# A helical minibinder against an Arm DNA-binding domain

The starting design was a 94-residue helical minibinder, set against an Arm DNA-binding domain-containing protein from Pseudomonadota.

Target sequence: MPLTNVEIKSAQPREKEYVMSDGAGLVVLIKPGGAKLWRYRYSMNGKKQKLSLGSYPEISLAQARVRAADARAKLAQGISPVRLS

Starting design: SREVERLKRMFLRLAQRYDRYADEVIRRGLDDSQLRIVERKISISFYALVDYKYAALDRRSSRRSIRRARRRVERALRRLERELEKLRERIRRQ

The binder's first two helices formed the interface. Its F11, L12 and F46 gathered around V66 on a target helix, while its K8 and K53 made salt bridges to target D70. Near the target's N-terminus, binder Y18 and E39 met N5, and binder D23 and I26 met K9. All structures and binding outcomes here were computed, and none was measured.

## 1. K8N/K53I

Next to the starting design, K8N/K53I was predicted to bind far worse. Both lysines had paired with target D70, and K8 had also leaned on V66. Neither replacement carries a charge, but the variant could not be placed reliably, so its contacts were unknown.

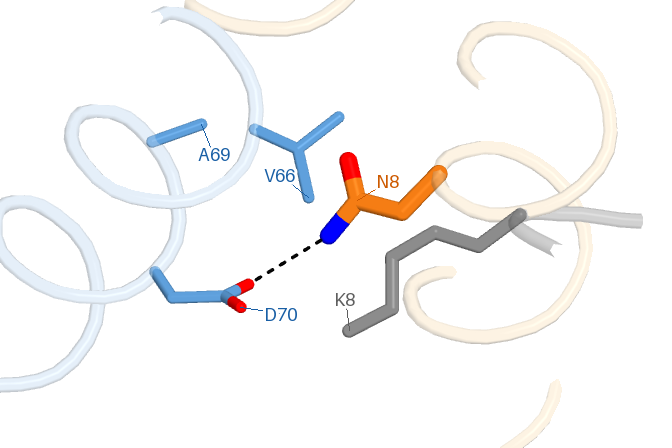
K8N near target V66, A69 and D70, with the old side chain gray, the new one orange and target residues blue. Throughout, dashed lines are the polar contacts of just the one model drawn; the text goes by what most predictions agree on, which may be fewer bonds.

## 2. F11W/F46L

In silico, the affinity of F11W/F46L declined relative to the start. The phenylalanines had covered target A62, R65, V66 and A69. Enlarging one and shrinking the other may have spoiled that fit, though no dependable model of the complex emerged.

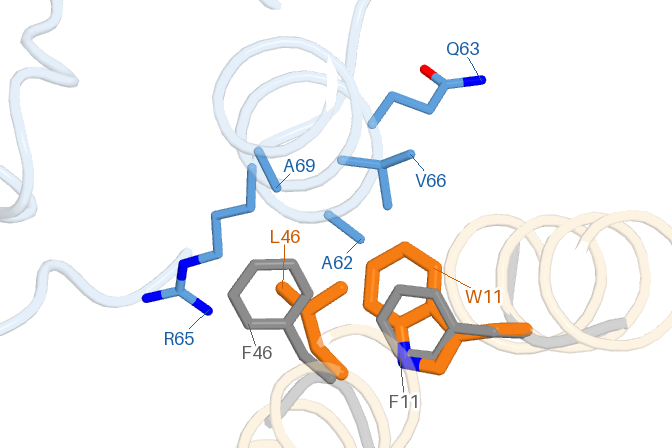
F11W/F46L overlaid on the earlier pose, beside target A62, R65, V66 and A69.

## 3. K8Y/Y18I/F46D/Y54L

With K8Y/Y18I/F46D/Y54L, the binder was expected to bind much less strongly. Its position was uncertain, but F46D put a charge where a ring had covered target V66 and A69, and K8Y gave up a salt bridge to D70. Either could have been costly.

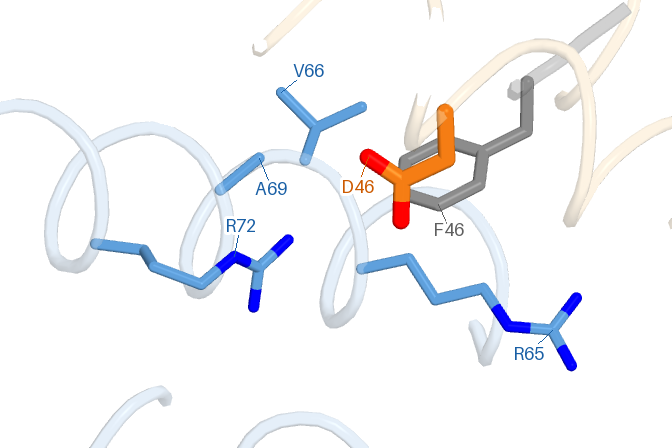
F46D beside target R65, V66, A69 and R72.

## 4. L12N/Y18L/E39S/K53F

Once L12N/Y18L/E39S/K53F was made, modelled binding was far worse. The substitutions altered partners of target V66, N5 and D70 at once, and without a trustworthy pose I could not apportion the loss.

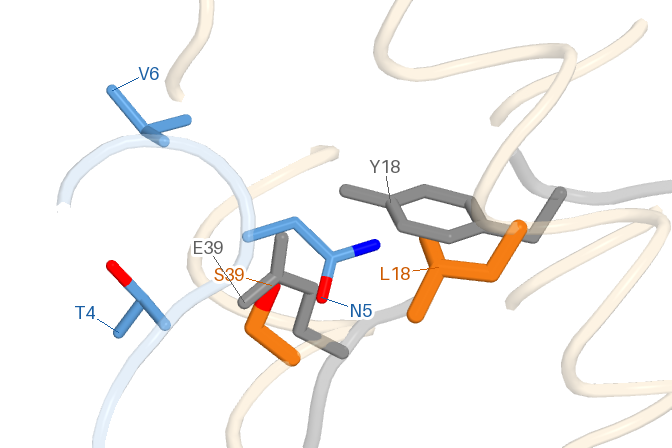
E39S and Y18L near target T4, N5 and V6.

## 5. Y18L/E39N

The predicted binding outlook for Y18L/E39N was strongly negative. Binder Y18 had rested against target N5, while E39 had hydrogen-bonded to that residue, backbone included. The new contacts were unresolved, but losing the ring or the carboxylate may have loosened this end.

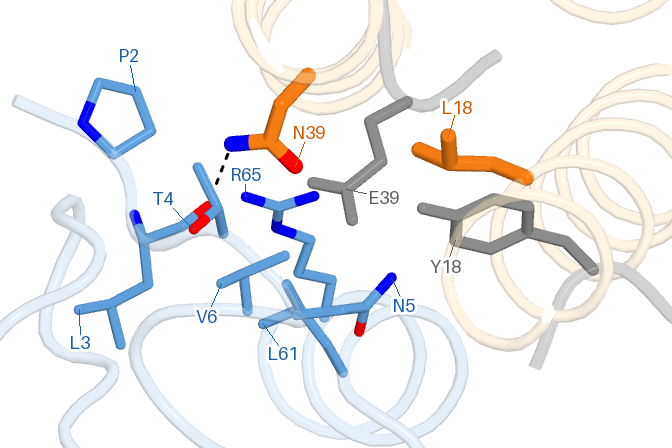
Y18L/E39N with the target's P2 to V6 stretch, L61 and R65.

## 6. L12F/D19A

For L12F/D19A, the computed verdict was very unfavorable. Binder L12 had fitted against target A62, Q63 and V66, whereas D19 only grazed N5 and S60. That makes the bulkier ring my first suspect, although no firm geometry supported the idea.

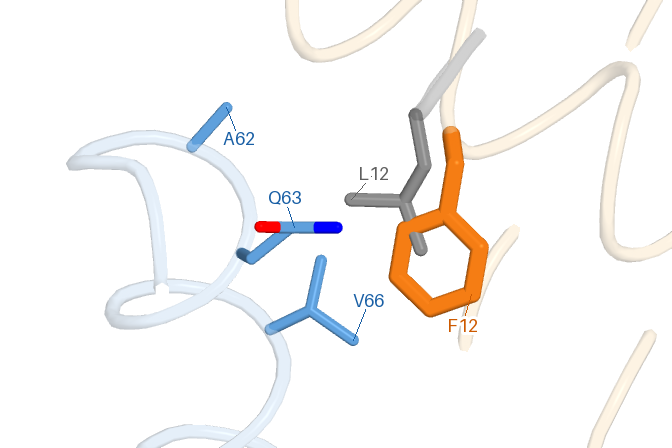
L12F beside target A62, Q63 and V66.

## 7. L12Y/Y18T

Compared with the start, still the best design so far, L12Y/Y18T was predicted to bind far worse. Its placement was doubtful. A ring again replaced the leucine beside target A62 and V66, and threonine offered N5 less surface than tyrosine had.

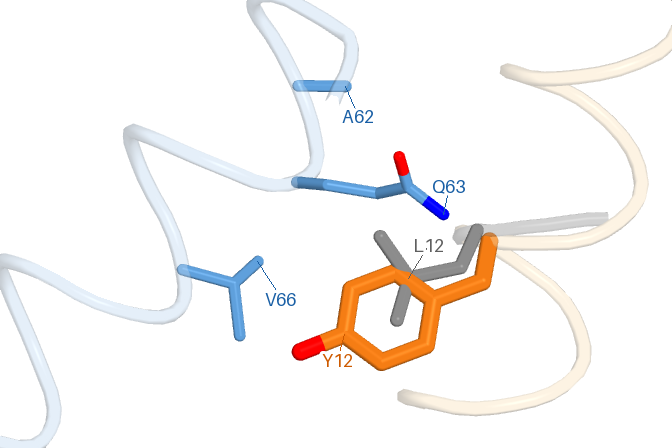
L12Y overlaid on the earlier pose, beside target A62, Q63 and V66.

## 8. E39A/Y54F

The computed affinity of E39A/Y54F fell sharply. Binder Y54 had only brushed target A69, R72 and A73, so removing the glutamate that hydrogen-bonded to target N5 seemed the likelier cause. The model was too uncertain to confirm this.

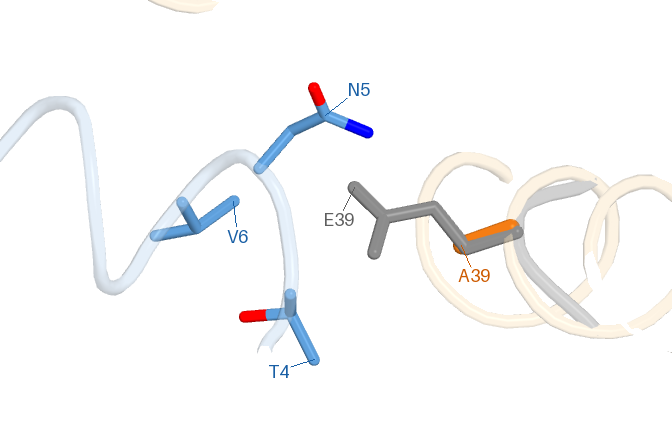
E39A overlaid on the earlier pose, near target T4, N5 and V6.

## 9. Y18H/E39T

Carrying Y18H/E39T, the binder was expected to hold the target much more weakly. No convincing arrangement emerged. Both replacements can form hydrogen bonds, which suggested that polarity alone was insufficient around target N5.

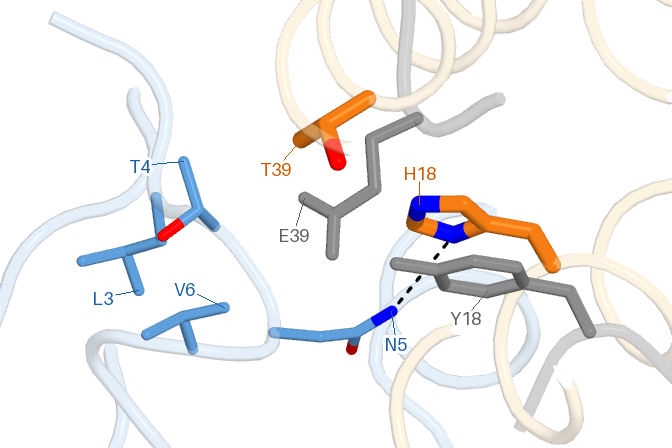
Y18H/E39T near target L3, T4, N5 and V6.

## 10. E39S/F46E

Making E39S/F46E left predicted binding far worse. Serine lacks the carboxylate that had engaged target N5, and glutamate is probably a poor cover for target V66 and A69. Where either new side chain sat was unclear.

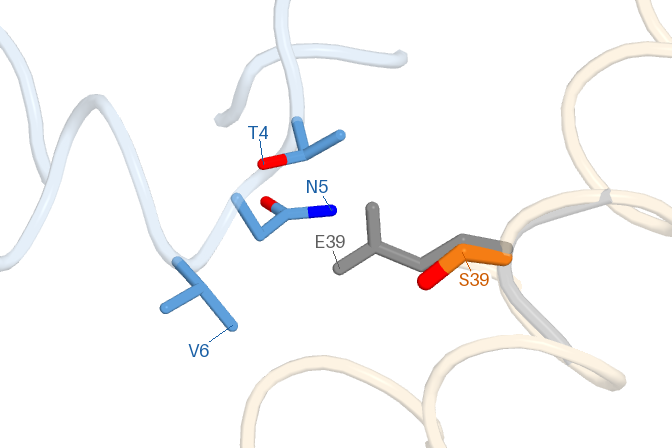
E39S overlaid on the earlier pose, near target T4, N5 and V6.

## 11. F11Y/A15G

The modelled outlook for F11Y/A15G was much poorer. Tyrosine added a hydroxyl to a ring that had lain on nonpolar target A62 and V66. Binder A15 had scarcely reached A62, but glycine can destabilize a helix. With no reliable pose, both explanations remained open.

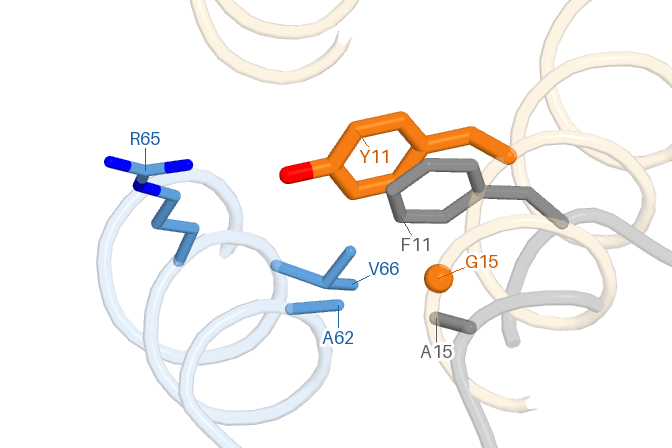
F11Y/A15G beside target A62, R65 and V66.

## 12. K8E/L12Y

On K8E/L12Y, the prediction was strongly unfavorable. The complex was poorly defined, but reversing the lysine's charge would be expected to repel target D70, and tyrosine may have crowded the leucine's site beside V66.

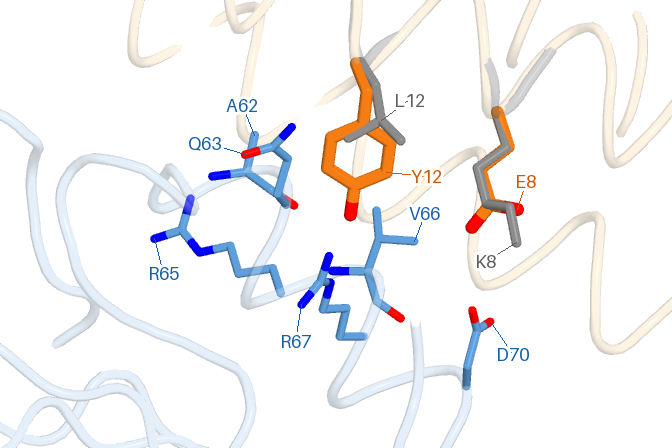
K8E/L12Y overlaid on the earlier pose, near target A62, Q63, V66 and D70.

## 13. A15S/D19S/D23N/F46L

Against the start, A15S/D19S/D23N/F46L was predicted to bind worse. D23N removed the charge paired with target K9, and F46L trimmed the side chain over R65, V66 and A69. The other two positions had been marginal contacts, and the new interface could not be read.

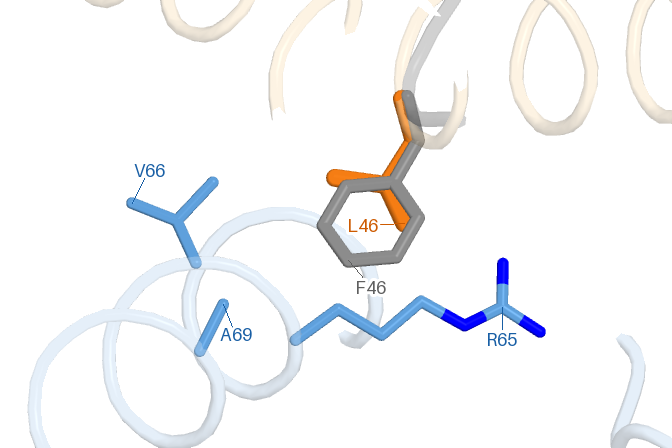
F46L overlaid on the earlier pose, beside target R65, V66 and A69.

## 14. E39Q/F46Y

In silico, affinity dropped steeply with E39Q/F46Y. Glutamine kept the length but not the charge of the side chain at target T4 and N5, while tyrosine added a hydroxyl to the ring over V66. Either might explain the loss, but the binder's placement was unsettled.

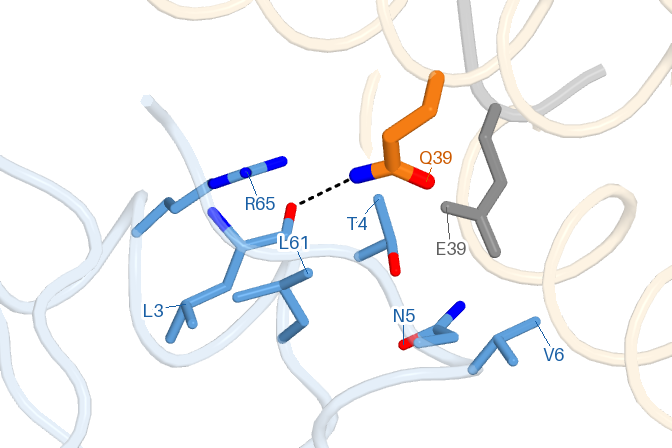
E39Q near target T4, N5, L61 and R65.

## 15. E39N/Y54W

With E39N/Y54W, binding was expected to be much weaker. The acid beside target T4 and N5 was again neutralized, and a larger ring replaced one that had skimmed A69, R72 and A73. No credible pose showed which mattered.

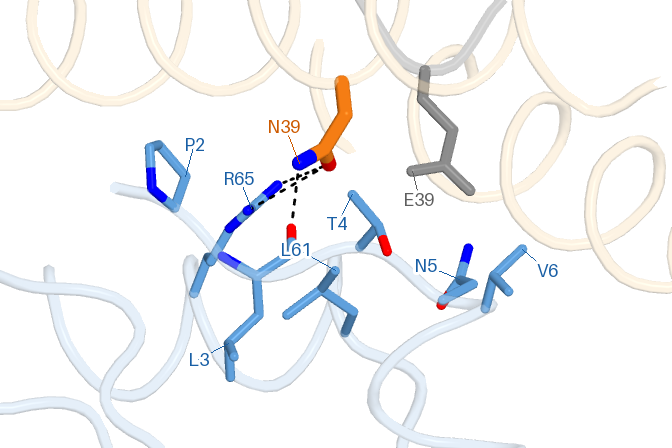
E39N with the target's P2 to V6 stretch, L61 and R65.

## 16. A22T/Q34L

When A22T/Q34L was made, predicted binding was far better than the start. Binder A22 had made no steady contact, but threonine, with a hydroxyl and a methyl, both hydrogen-bonded to target N5 and nestled against it. Binder D19 also gained a hydrogen bond to N5, and I26 reached target V6, while E39 let go of N5 and kept T4.

Position 34 had no lasting contact before or after, so T22 was the likelier contributor, though it was not tested alone. Both substitutions were carried forward.

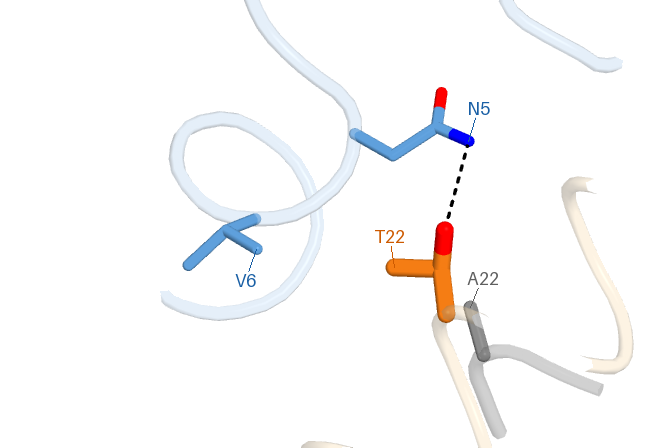
A22T beside target N5 and V6.

## 17. E39D/K53N

The computed outlook for E39D/K53N was positive relative to the best design so far. Aspartate kept both the negative charge and the contact with target T4. Asparagine gave up a salt bridge to target D70 and only grazed A73, so that bridge was apparently dispensable here. The contacts did not explain the gain, but both substitutions were kept.

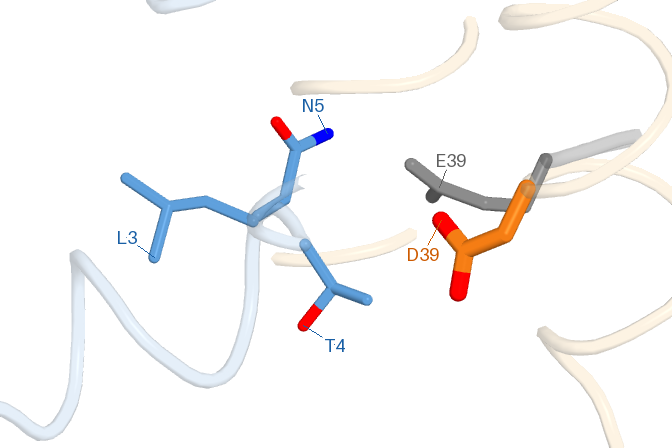
E39D near target L3, T4 and N5.

## 18. S43D/N53M/Y54M/R63A

For S43D/N53M/Y54M/R63A, the predicted verdict was favorable against design 17. Binder S43 had lacked a steady partner, whereas aspartate lay against target P2 and formed a salt bridge with R65. Binder M53 settled on target A69 and D70, and M54 covered R72 as well as the A73 that tyrosine had touched. The unchanged binder L57 picked up target A73 and Q77.

The charge pair and the flexible, nonpolar methionines plausibly seated helix 2 more fully, though no substitution was isolated. Binder position 63, on helix 3, made no stable contact either way. All four were carried forward.

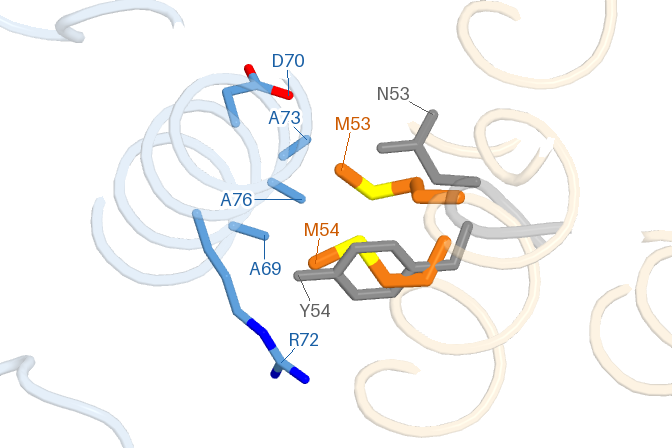
N53M and Y54M beside target A69, D70, R72 and A73.

## 19. L12G/L57F

Next to the best design so far, L12G/L57F was predicted to bind worse. Glycine lost the leucine's contacts with target A62, Q63 and V66, and F57 kept A73 but lost Q77. Elsewhere, binder F46 came off target V66, T22 came off V6, and D19 traded a salt bridge with K9 for a hydrogen bond to N5. Thinner packing probably accounted for the decline, and neither substitution was kept.

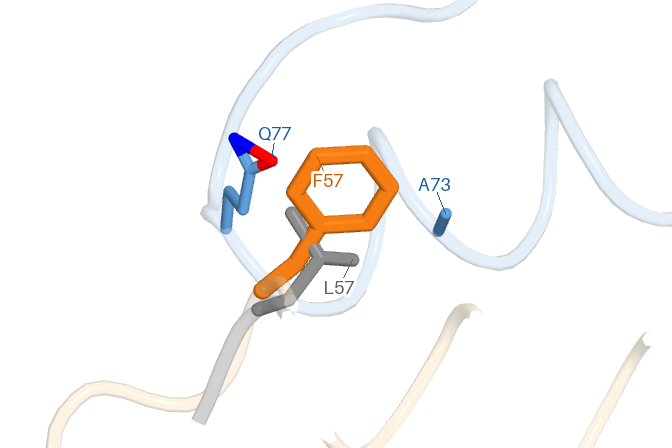
L57F beside target A73 and Q77.

## The final design and what the target wants

The best overall was design 18, carrying A22T/Q34L/E39D/S43D/K53M/Y54M/R63A. It had a confidently modelled interface and was predicted to bind far better than the start.

Final design: SREVERLKRMFLRLAQRYDRYTDEVIRRGLDDSLLRIVDRKIDISFYALVDYMMAALDRRSSARSIRRARRRVERALRRLERELEKLRERIRRQ

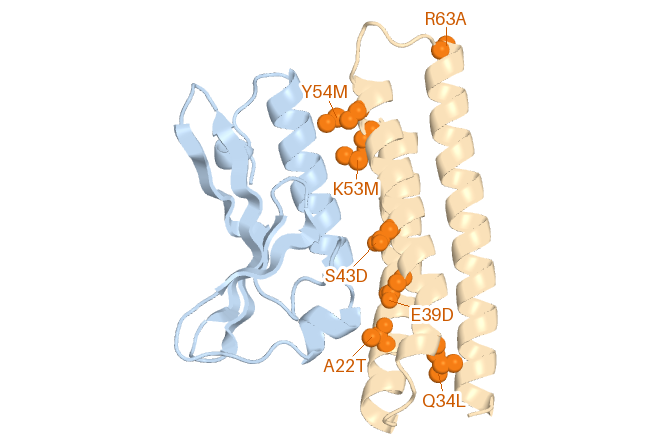
The final complex, with the target pale blue, the binder pale orange and side chains that differ from the start as orange spheres.

The predictions favor a nonpolar center, with binder F11, L12 and F46 around target V66, extended by M53, M54 and L57 along target A69 to Q77. Around it they favor complementary charges: binder K8 for target D70, D19 and D23 for K9, and D43 for R65. Near the target's N-terminus, they favor a small hydrogen-bonding side chain at binder position 22, flanked by Y18 and I26, and an acid at 39.

They argue against neutralizing binder position 39, replacing K8 or Y18, and resizing the central hydrophobic residues or making them polar. Because every design changed several residues together, these preferences are inferences from recurring patterns and contacts.